# Editing a nanobody against an Amycolatopsis anti-anti-sigma factor

The target, an anti-anti-sigma factor from Amycolatopsis: MGVSFEPERLEIVRLETSSGIVALALTGELDAGTTPKLASALVRALDEVPEVLVLDLSRLSFISVAGARSIRLTHDAAGATRLRIVTGGSRAADVLLHRTGFAAVLDCYPTRAAALSAGSRTSFLSQAKANWNN

The starting nanobody, numbered sequentially along its chain: EVQLQESGGGLVQAGGSLRLSCAASGSIISINQMGWYRQAPGKQREVVAVINRSGKTRYVDSVKGRFTISRDNAKNTVYLQMNSLKPEDTAVYYCNVVVYYFGVTQEWGKGTLVTVSS

The two are predicted to dock like this:
């Protein structure tokens, strides 16, 4: 048999977006072993100080508590950047974010289009940020 | 662990100026983003200004042209020069740092009160 290469367990693609928006689409598995790849992409994205960062989880086949916690920590540390999470299309992401209670804190959207078009209206989840310290 | 010490708050008349400082100390590997947030009575905390390690800045629209954020990376200190102060700028101002070390973490200062009288 020929040489067989394992596909990437997590792929992260930066989407073309309008100025002030960074959008990252995740495909595959987000777990303790792949979380460092996401963390590196998030550091690069946040260092651009965008107005909005979209994480599109719609193509995740799996997400662990470690992966979900990494997203939650990013939300808490996003500073001036509004973090928007797309969960529609990934039952794994939707279920785990609800089980952890993180869906109540994160700004979740059913589709990429909804996250990109949400405009400047914010629910201002800072009240939920205060609840993190409880 | 990073500890933050704010200074420079106080009472000032409208049209006046103040300069806030915030020094970060402790177990610091790298500070990627530093910033100022504010919370007025009865309002939610909002971003005022942030600055990354290379000096790129972002301001909330209401302070653009009046406030200037800067940082001294050697001292791990962030500054906020506030000019042309208005009564609506009255708030507790909080220093914030973001550290990208084994993930993304942040630390908050205890806050310094800025009161702008008309």
């Amino acid at each position: 048999m020929g040489v067989s290469f394992e596909p990437e367990r997590l792929e992260i693609v930066r989407l073309e977006t309008s100025s002030g928006i960074v959008a990252l689409a995740l495909t595959g598995e987000l777990d303790a072993g792949t979380t460092p790849k996401l963390a590196s992409a998030l550091v690069r994205a946040l260092d651009e100080v965008p107005e909005v960062l979209v994480l599109d989880l719609s193509r995740l086949s799996f997400i662990s508590v470690a992966g979900a916690r990494s997203i939650r920590l990013t939300h808490d540390a996003a500073g001036a950047t509004r973090l928007r999470i797309v969960t529609g299309g990934s039952r794994a992401a939707d279920v785990l974010l609800h089980r952890t209670g993180f869906a109540a804190v994160l700004d979740c959207y059913p589709t990429r289009a909804a996250a990109l078009s949400a405009g400047s209206r914010t629910s201002f989840l800072s009240q939920a940020k205060a609840n993190w310290n409880n | 662990e990073v500890q933050l010490q704010e200074s420079g708050g106080g009472l000032v008349q409208a049209g006046g100026s103040l300069r806030l400082s915030c020094a970060a100390s402790g177990s610091i590997i790298s500070i990627n983003q530093m910033g100022w947030y504010r919370q007025a009575p009865g309002k939610q905390r909002e971003v005022v200004a942030v600055i990354n390690r290379s000096g790129k800045t972002r301001y909330v629209d209401s302070v653009k042209g009046r406030f200037t954020i800067s940082r001294d990376n050697a001292k791990n200190t962030v500054y906020l020069q506030m000019n042309s102060l208005k009564p609506e700028d009255t708030a507790v101002y909080y220093c914030n740092v973001v550290v990208y070390y084994f993930g993304v973490t942040q630390e908050w200062g205890k806050g310094t009160l800025v009161t702008v009288s008309s």

Every structure and binding change described here was computed rather than measured.

## G103F

With G103F, predicted affinity for the target increased. The starting design could not be placed reliably on the target, but this mutant could, with F103 in CDR3 resting against target T35, S70 and L73. Glycine offers no side chain to bury, so the aromatic ring probably gave the loop an anchor on these helical residues. This mutant became the parent sequence.

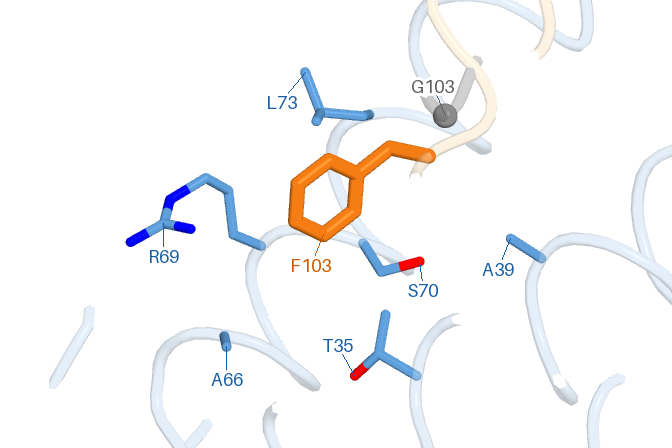
G103F beside target T35, S70 and L73, with the old side chain gray, the new one orange and target residues blue. Here and below, any dashes link polar atoms that lie close in one sampled model; the description keeps to bonds found in a majority of the models.

## N52Y/F102P

After N52Y/F102P, the binder was predicted to bind more loosely. In CDR2, N52 had hydrogen-bonded to the backbone of target D47, whereas Y52 kept only a contact with target V49. In CDR3, P102 leaned on target P36, which F102 had merely grazed. The binder also shifted, and its Q33 and K56 lost their hydrogen bonds to the backbone of target L46 and E48. Either the bulky tyrosine or the rigid proline could have been responsible, and neither was kept.

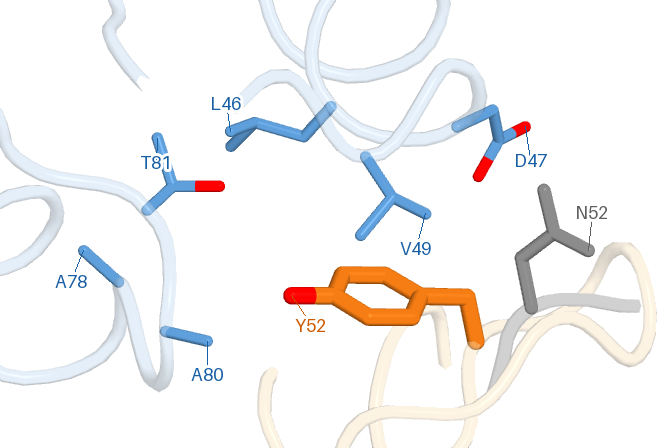
N52Y near target L46, D47 and V49.

## S54D/T57A

With the parent sequence as the baseline, S54D/T57A raised predicted affinity. Neither CDR2 position touched the target consistently before or after, so the contacts do not explain the gain. Both edits were carried forward.

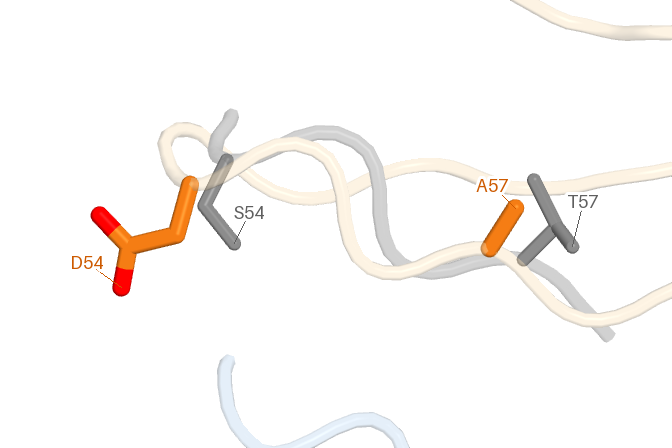
S54D and T57A, with no target residue close enough to draw.

## R58E/V104D

R58E/V104D was predicted to bind far more weakly than the parent sequence. R58 in CDR2 had hydrogen-bonded to the backbone of target V49 and lain against target E51, while V104 in CDR3 had nestled among target A39, L42 and V43. The mutant had no dependable placement. One edit brought an acid toward another acid and the other put a charge on a hydrophobic patch, so either could plausibly have done the damage. Both were dropped.

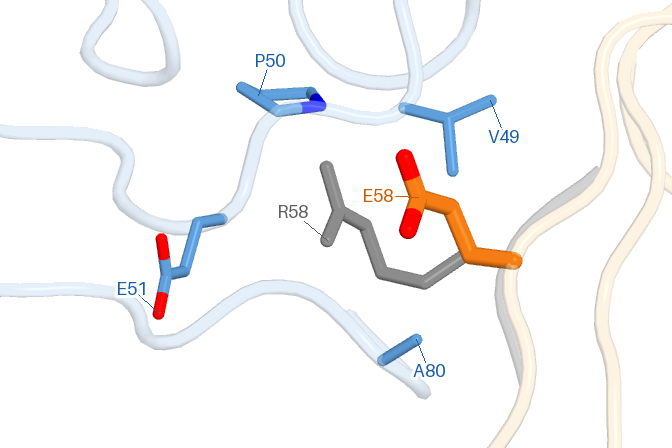
R58E, overlaid on the parent sequence's pose, near target V49, P50, E51 and A80.

## N32L/K56R

With N32L/K56R, expected affinity fell sharply. N32 in CDR1 had touched target V43, and K56 in CDR2 had reached target V49 and hydrogen-bonded to the backbone of target E48. No trustworthy binding arrangement remained. Leucine beside a valine and arginine in place of lysine both look harmless, and the old contacts do not reveal which mattered. The parent sequence stayed.

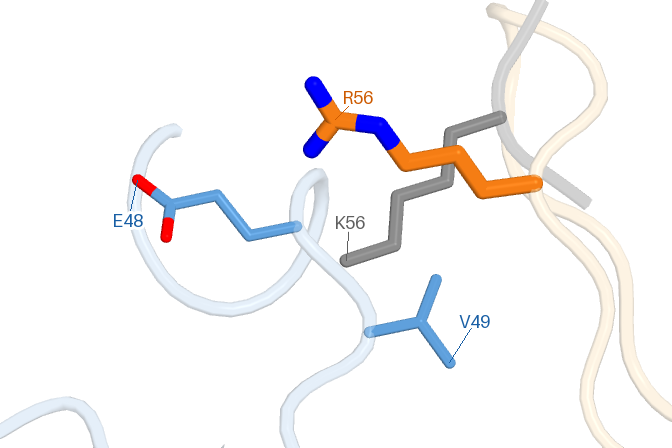
K56R beside target E48 and V49.

## N52Y/Y100R

After N52Y/Y100R, the binder was expected to bind much more loosely. The edits replaced N52, with its hydrogen bond to the target D47 backbone, and Y100 in CDR3, which had covered target A39, S40 and V43. The mutant's position on the target became uncertain. The earlier Y52 mutant had still docked, which suggests that a flexible, charged arginine was a poor substitute for the ring at 100, though the edit was never tested alone. The pair was discarded.

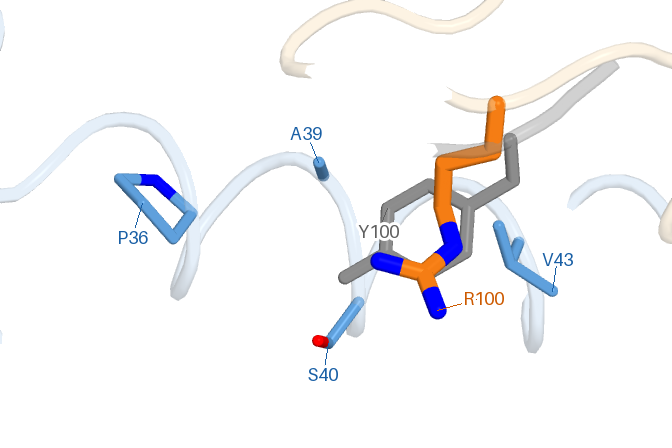
Y100R near target P36, A39, S40 and V43.

## N52S/F102V

Relative to the parent sequence, N52S/F102V raised predicted affinity. S52 still touched target D47 but gave up the asparagine's hydrogen bond, while the backbone of neighboring binder R53 formed one to D47. V102 only brushed target A39, so little contact was lost with the phenylalanine. A smaller residue at 52 may have let CDR2 settle against the target, although the valine could share the credit. Both edits were kept.

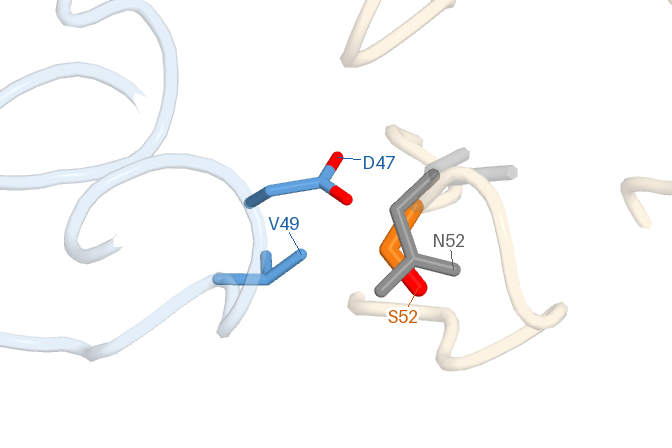
N52S beside target D47 and V49.

## Y59A/Y101N

Y59A/Y101N came out stronger than the parent sequence in the prediction. Neither position 59 in CDR2 nor 101 in CDR3 had a lasting target contact, before or after. The binder did shift, bringing its K56 against target E48 and its R58 into a salt bridge with target E51. The benefit was therefore probably indirect, and this mutant became the parent sequence.

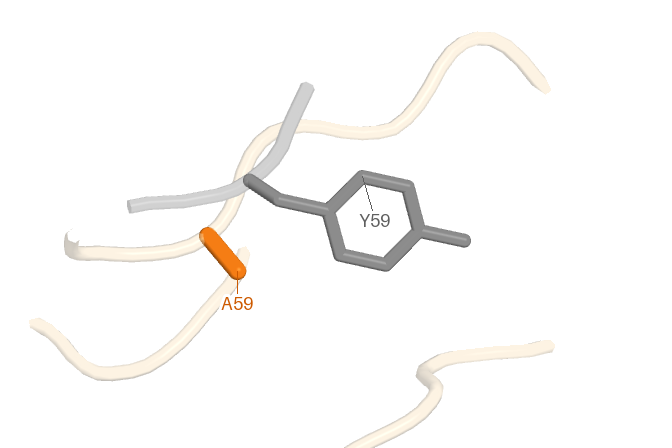
Y59A, with no target residue close enough to draw.

## I29V

With I29V, predicted affinity stayed about the same. This CDR1 position made no consistent target contact with either side chain. The salt bridge from binder R58 to target E51 disappeared, which hints that this bridge alone was not decisive. The parent sequence kept I29.

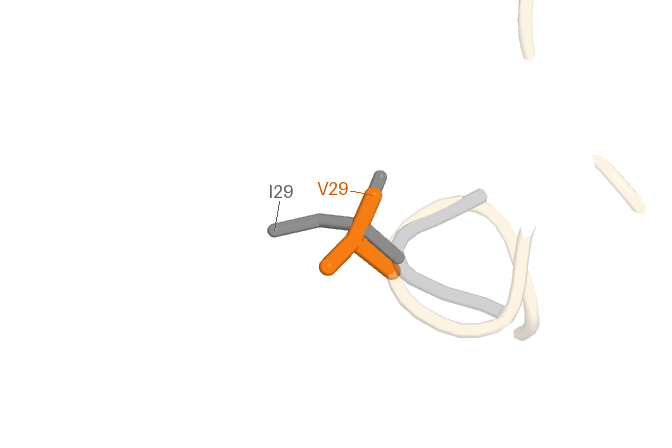
I29V, with no target residue close enough to draw.

## I28D/R53S

After I28D/R53S, the binder was predicted to bind tighter. Position 28 in CDR1 stayed out of contact. In CDR2, R53 had formed a salt bridge with target D47, whereas S53 hydrogen-bonded to it through both backbone and side chain. The backbone of binder Q33 also bonded to D47, and binder Y100 gained a hydrogen bond to target S40. Short-range hydrogen bonds may have suited this aspartate better than a long, mobile arginine did, though I28D could have contributed. Both were carried forward.

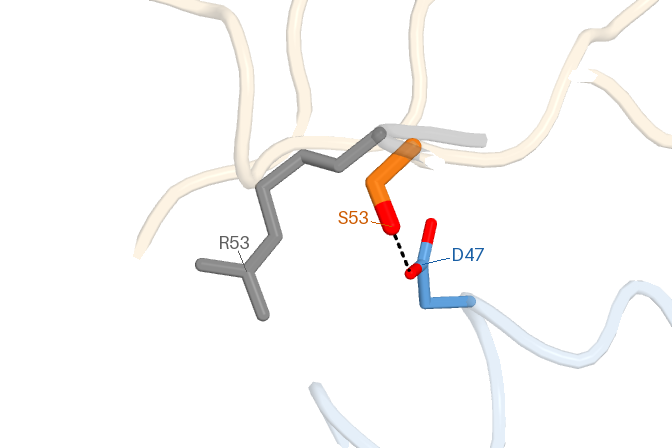
R53S beside target D47.

## S53Y/Q106M

Taking the parent sequence as the baseline, S53Y/Q106M greatly lowered predicted affinity. Y53 kept the backbone bond to target D47 but lost serine's side-chain bond. In CDR3, Q106 had hydrogen-bonded to the backbone of target D76, whereas M106 simply lay against D76 and A77. Binder Y100 also lost its bond to target S40. Added bulk apparently did not make up for the missing polar contacts, and both edits were dropped.

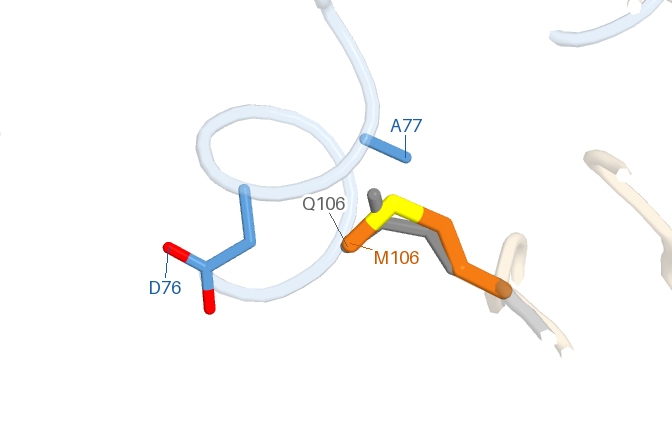
Q106M beside target D76 and A77.

## F103E/Q106S

F103E/Q106S was predicted to be weaker than the parent sequence. E103 still reached target S70 and L73 but not T35 or R69, which the phenylalanine had also covered, and it formed no salt bridge with R69. S106 hardly reached target A77 and made no bond to the target D76 backbone. Binder Y100 switched its hydrogen bond from target S40 to the backbone of target P36. The smaller side chains probably left both sites underfilled, and neither was kept.

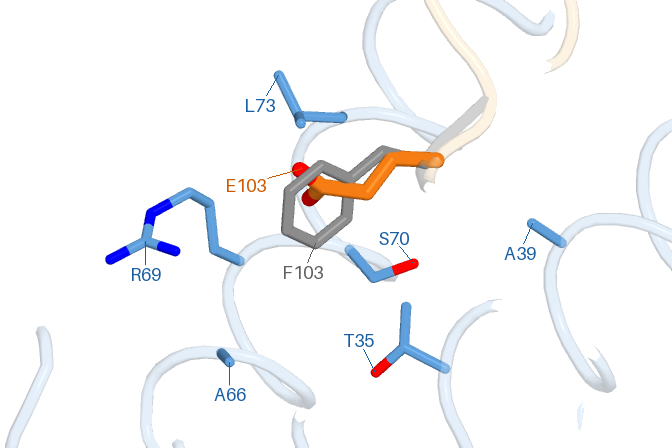
F103E among target T35, R69, S70 and L73.

## S53L/V98P

With S53L/V98P, expected affinity dropped steeply. L53 retained the backbone bond to target D47 but had no hydroxyl to offer it. At the base of CDR3, P98 lost valine's faint contact with target A77, and binder Y100 again lost its bond to target S40. The result fits a preference for serine at 53, but proline, which lacks a backbone NH, may also have distorted CDR3. The parent sequence was unchanged.

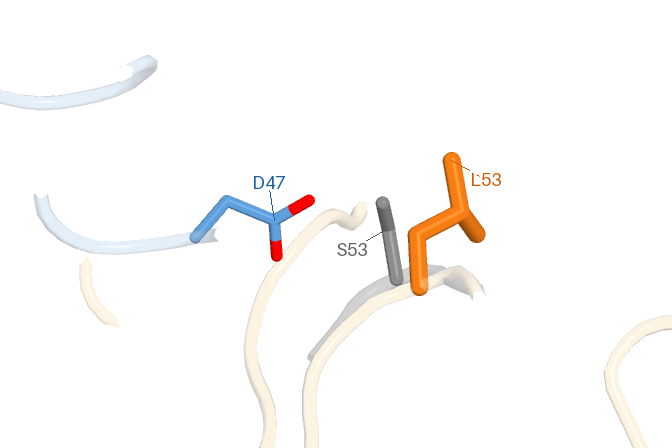
S53L beside target D47.

## V50I/S52D

After V50I/S52D, the binder was predicted to bind far more loosely. In CDR2, V50 had sat against target V49 and A80, and S52 against target D47. The mutant could not be positioned with any certainty. An aspartate at 52 would be expected to repel D47, and the extra carbon of isoleucine may have crowded the target loops. Both edits were discarded.

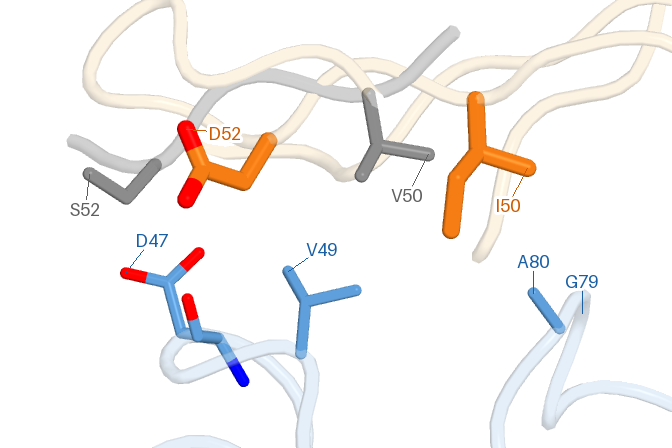
V50I and S52D near target D47, V49, G79 and A80.

## S52G/V99A

Against the parent sequence, S52G/V99A raised predicted affinity. G52 only skimmed target D47 and V49, and A99 in CDR3 brushed target V43 as valine had. Elsewhere, binder K56 traded its bond to the target E48 backbone for contact with target V49, while binder V102 and V104 gained contacts with target P36 and T74, respectively. Trimming these side chains may have let their neighbors seat better. Both edits were kept.

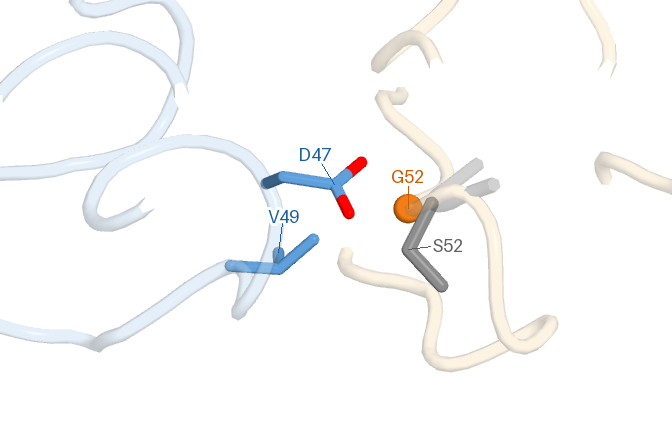
S52G beside target D47 and V49.

## R58M/Q106L

R58M/Q106L was predicted to be far weaker than the parent sequence. R58 had lain along target V49 and formed a salt bridge with target E51, and Q106 had hydrogen-bonded to the target D76 backbone. Neither hydrophobic replacement could supply those polar interactions, which may be why no reliable complex emerged. The pair was not kept.

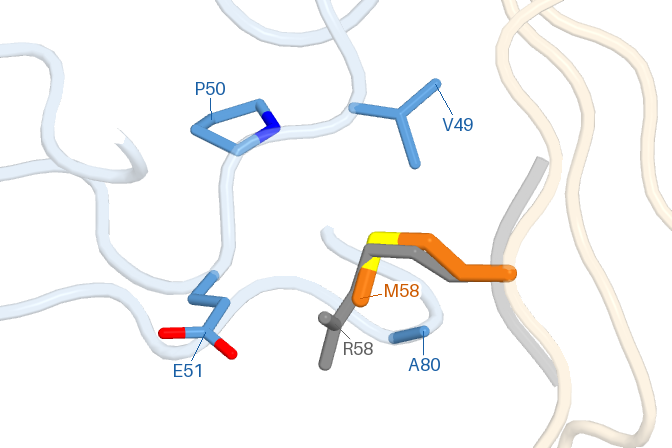
R58M, overlaid on the parent sequence's pose, near target V49, P50, E51 and A80.

## The best design

The best design carried I28D/N52G/R53S/S54D/T57A/Y59A/V99A/Y101N/F102V/G103F. It was predicted to bind far better than the start, with a confidently modelled interface.

Its sequence: EVQLQESGGGLVQAGGSLRLSCAASGSDISINQMGWYRQAPGKQREVVAVIGSDGKARAVDSVKGRFTISRDNAKNTVYLQMNSLKPEDTAVYYCNVVAYNVFVTQEWGKGTLVTVSS

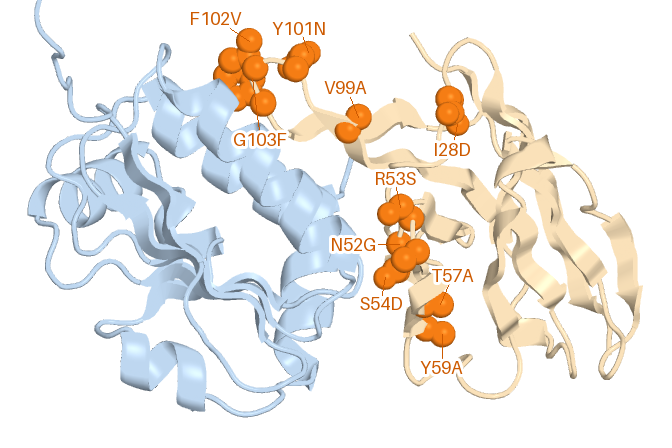
The final complex, with the target pale blue, the binder pale orange and side chains that differ from the start as orange spheres.

## What this target wants from a binder

The predictions favored aromatic and hydrophobic CDR3 side chains on the target's helices. Binder F103, from the only edit predicted to help on its own, covered target T35, R69, S70 and L73. Binder V104 met target A39, L42, V43 and T74, and binder V102 met target T35 and P36. Binder Y100 laid its ring across target A39 and V43 and hydrogen-bonded to target S40.

Around that patch, they favored well-placed polar groups. Binder S53 and the backbone of binder Q33 bonded to target D47, with Q33 also reaching the target L46 backbone, and binder Q106 bonded to the target D76 backbone. Binder K56 and R58 flanked target V49, with R58 pairing with target E51, while framework V47 touched target G79. Binder position 52 did best when small and uncharged, as serine or glycine, and alanine was enough at 99.

The predictions disfavored mutants with a charge at binder 100, 103 or 104, tyrosine or aspartate at 52, a large hydrophobic residue at 53, proline at 98 or 102, or any tested replacement of R58 or Q106. Even the mild-looking N32L/K56R fared poorly. All of these edits came in pairs, so the individual preferences remain inferences.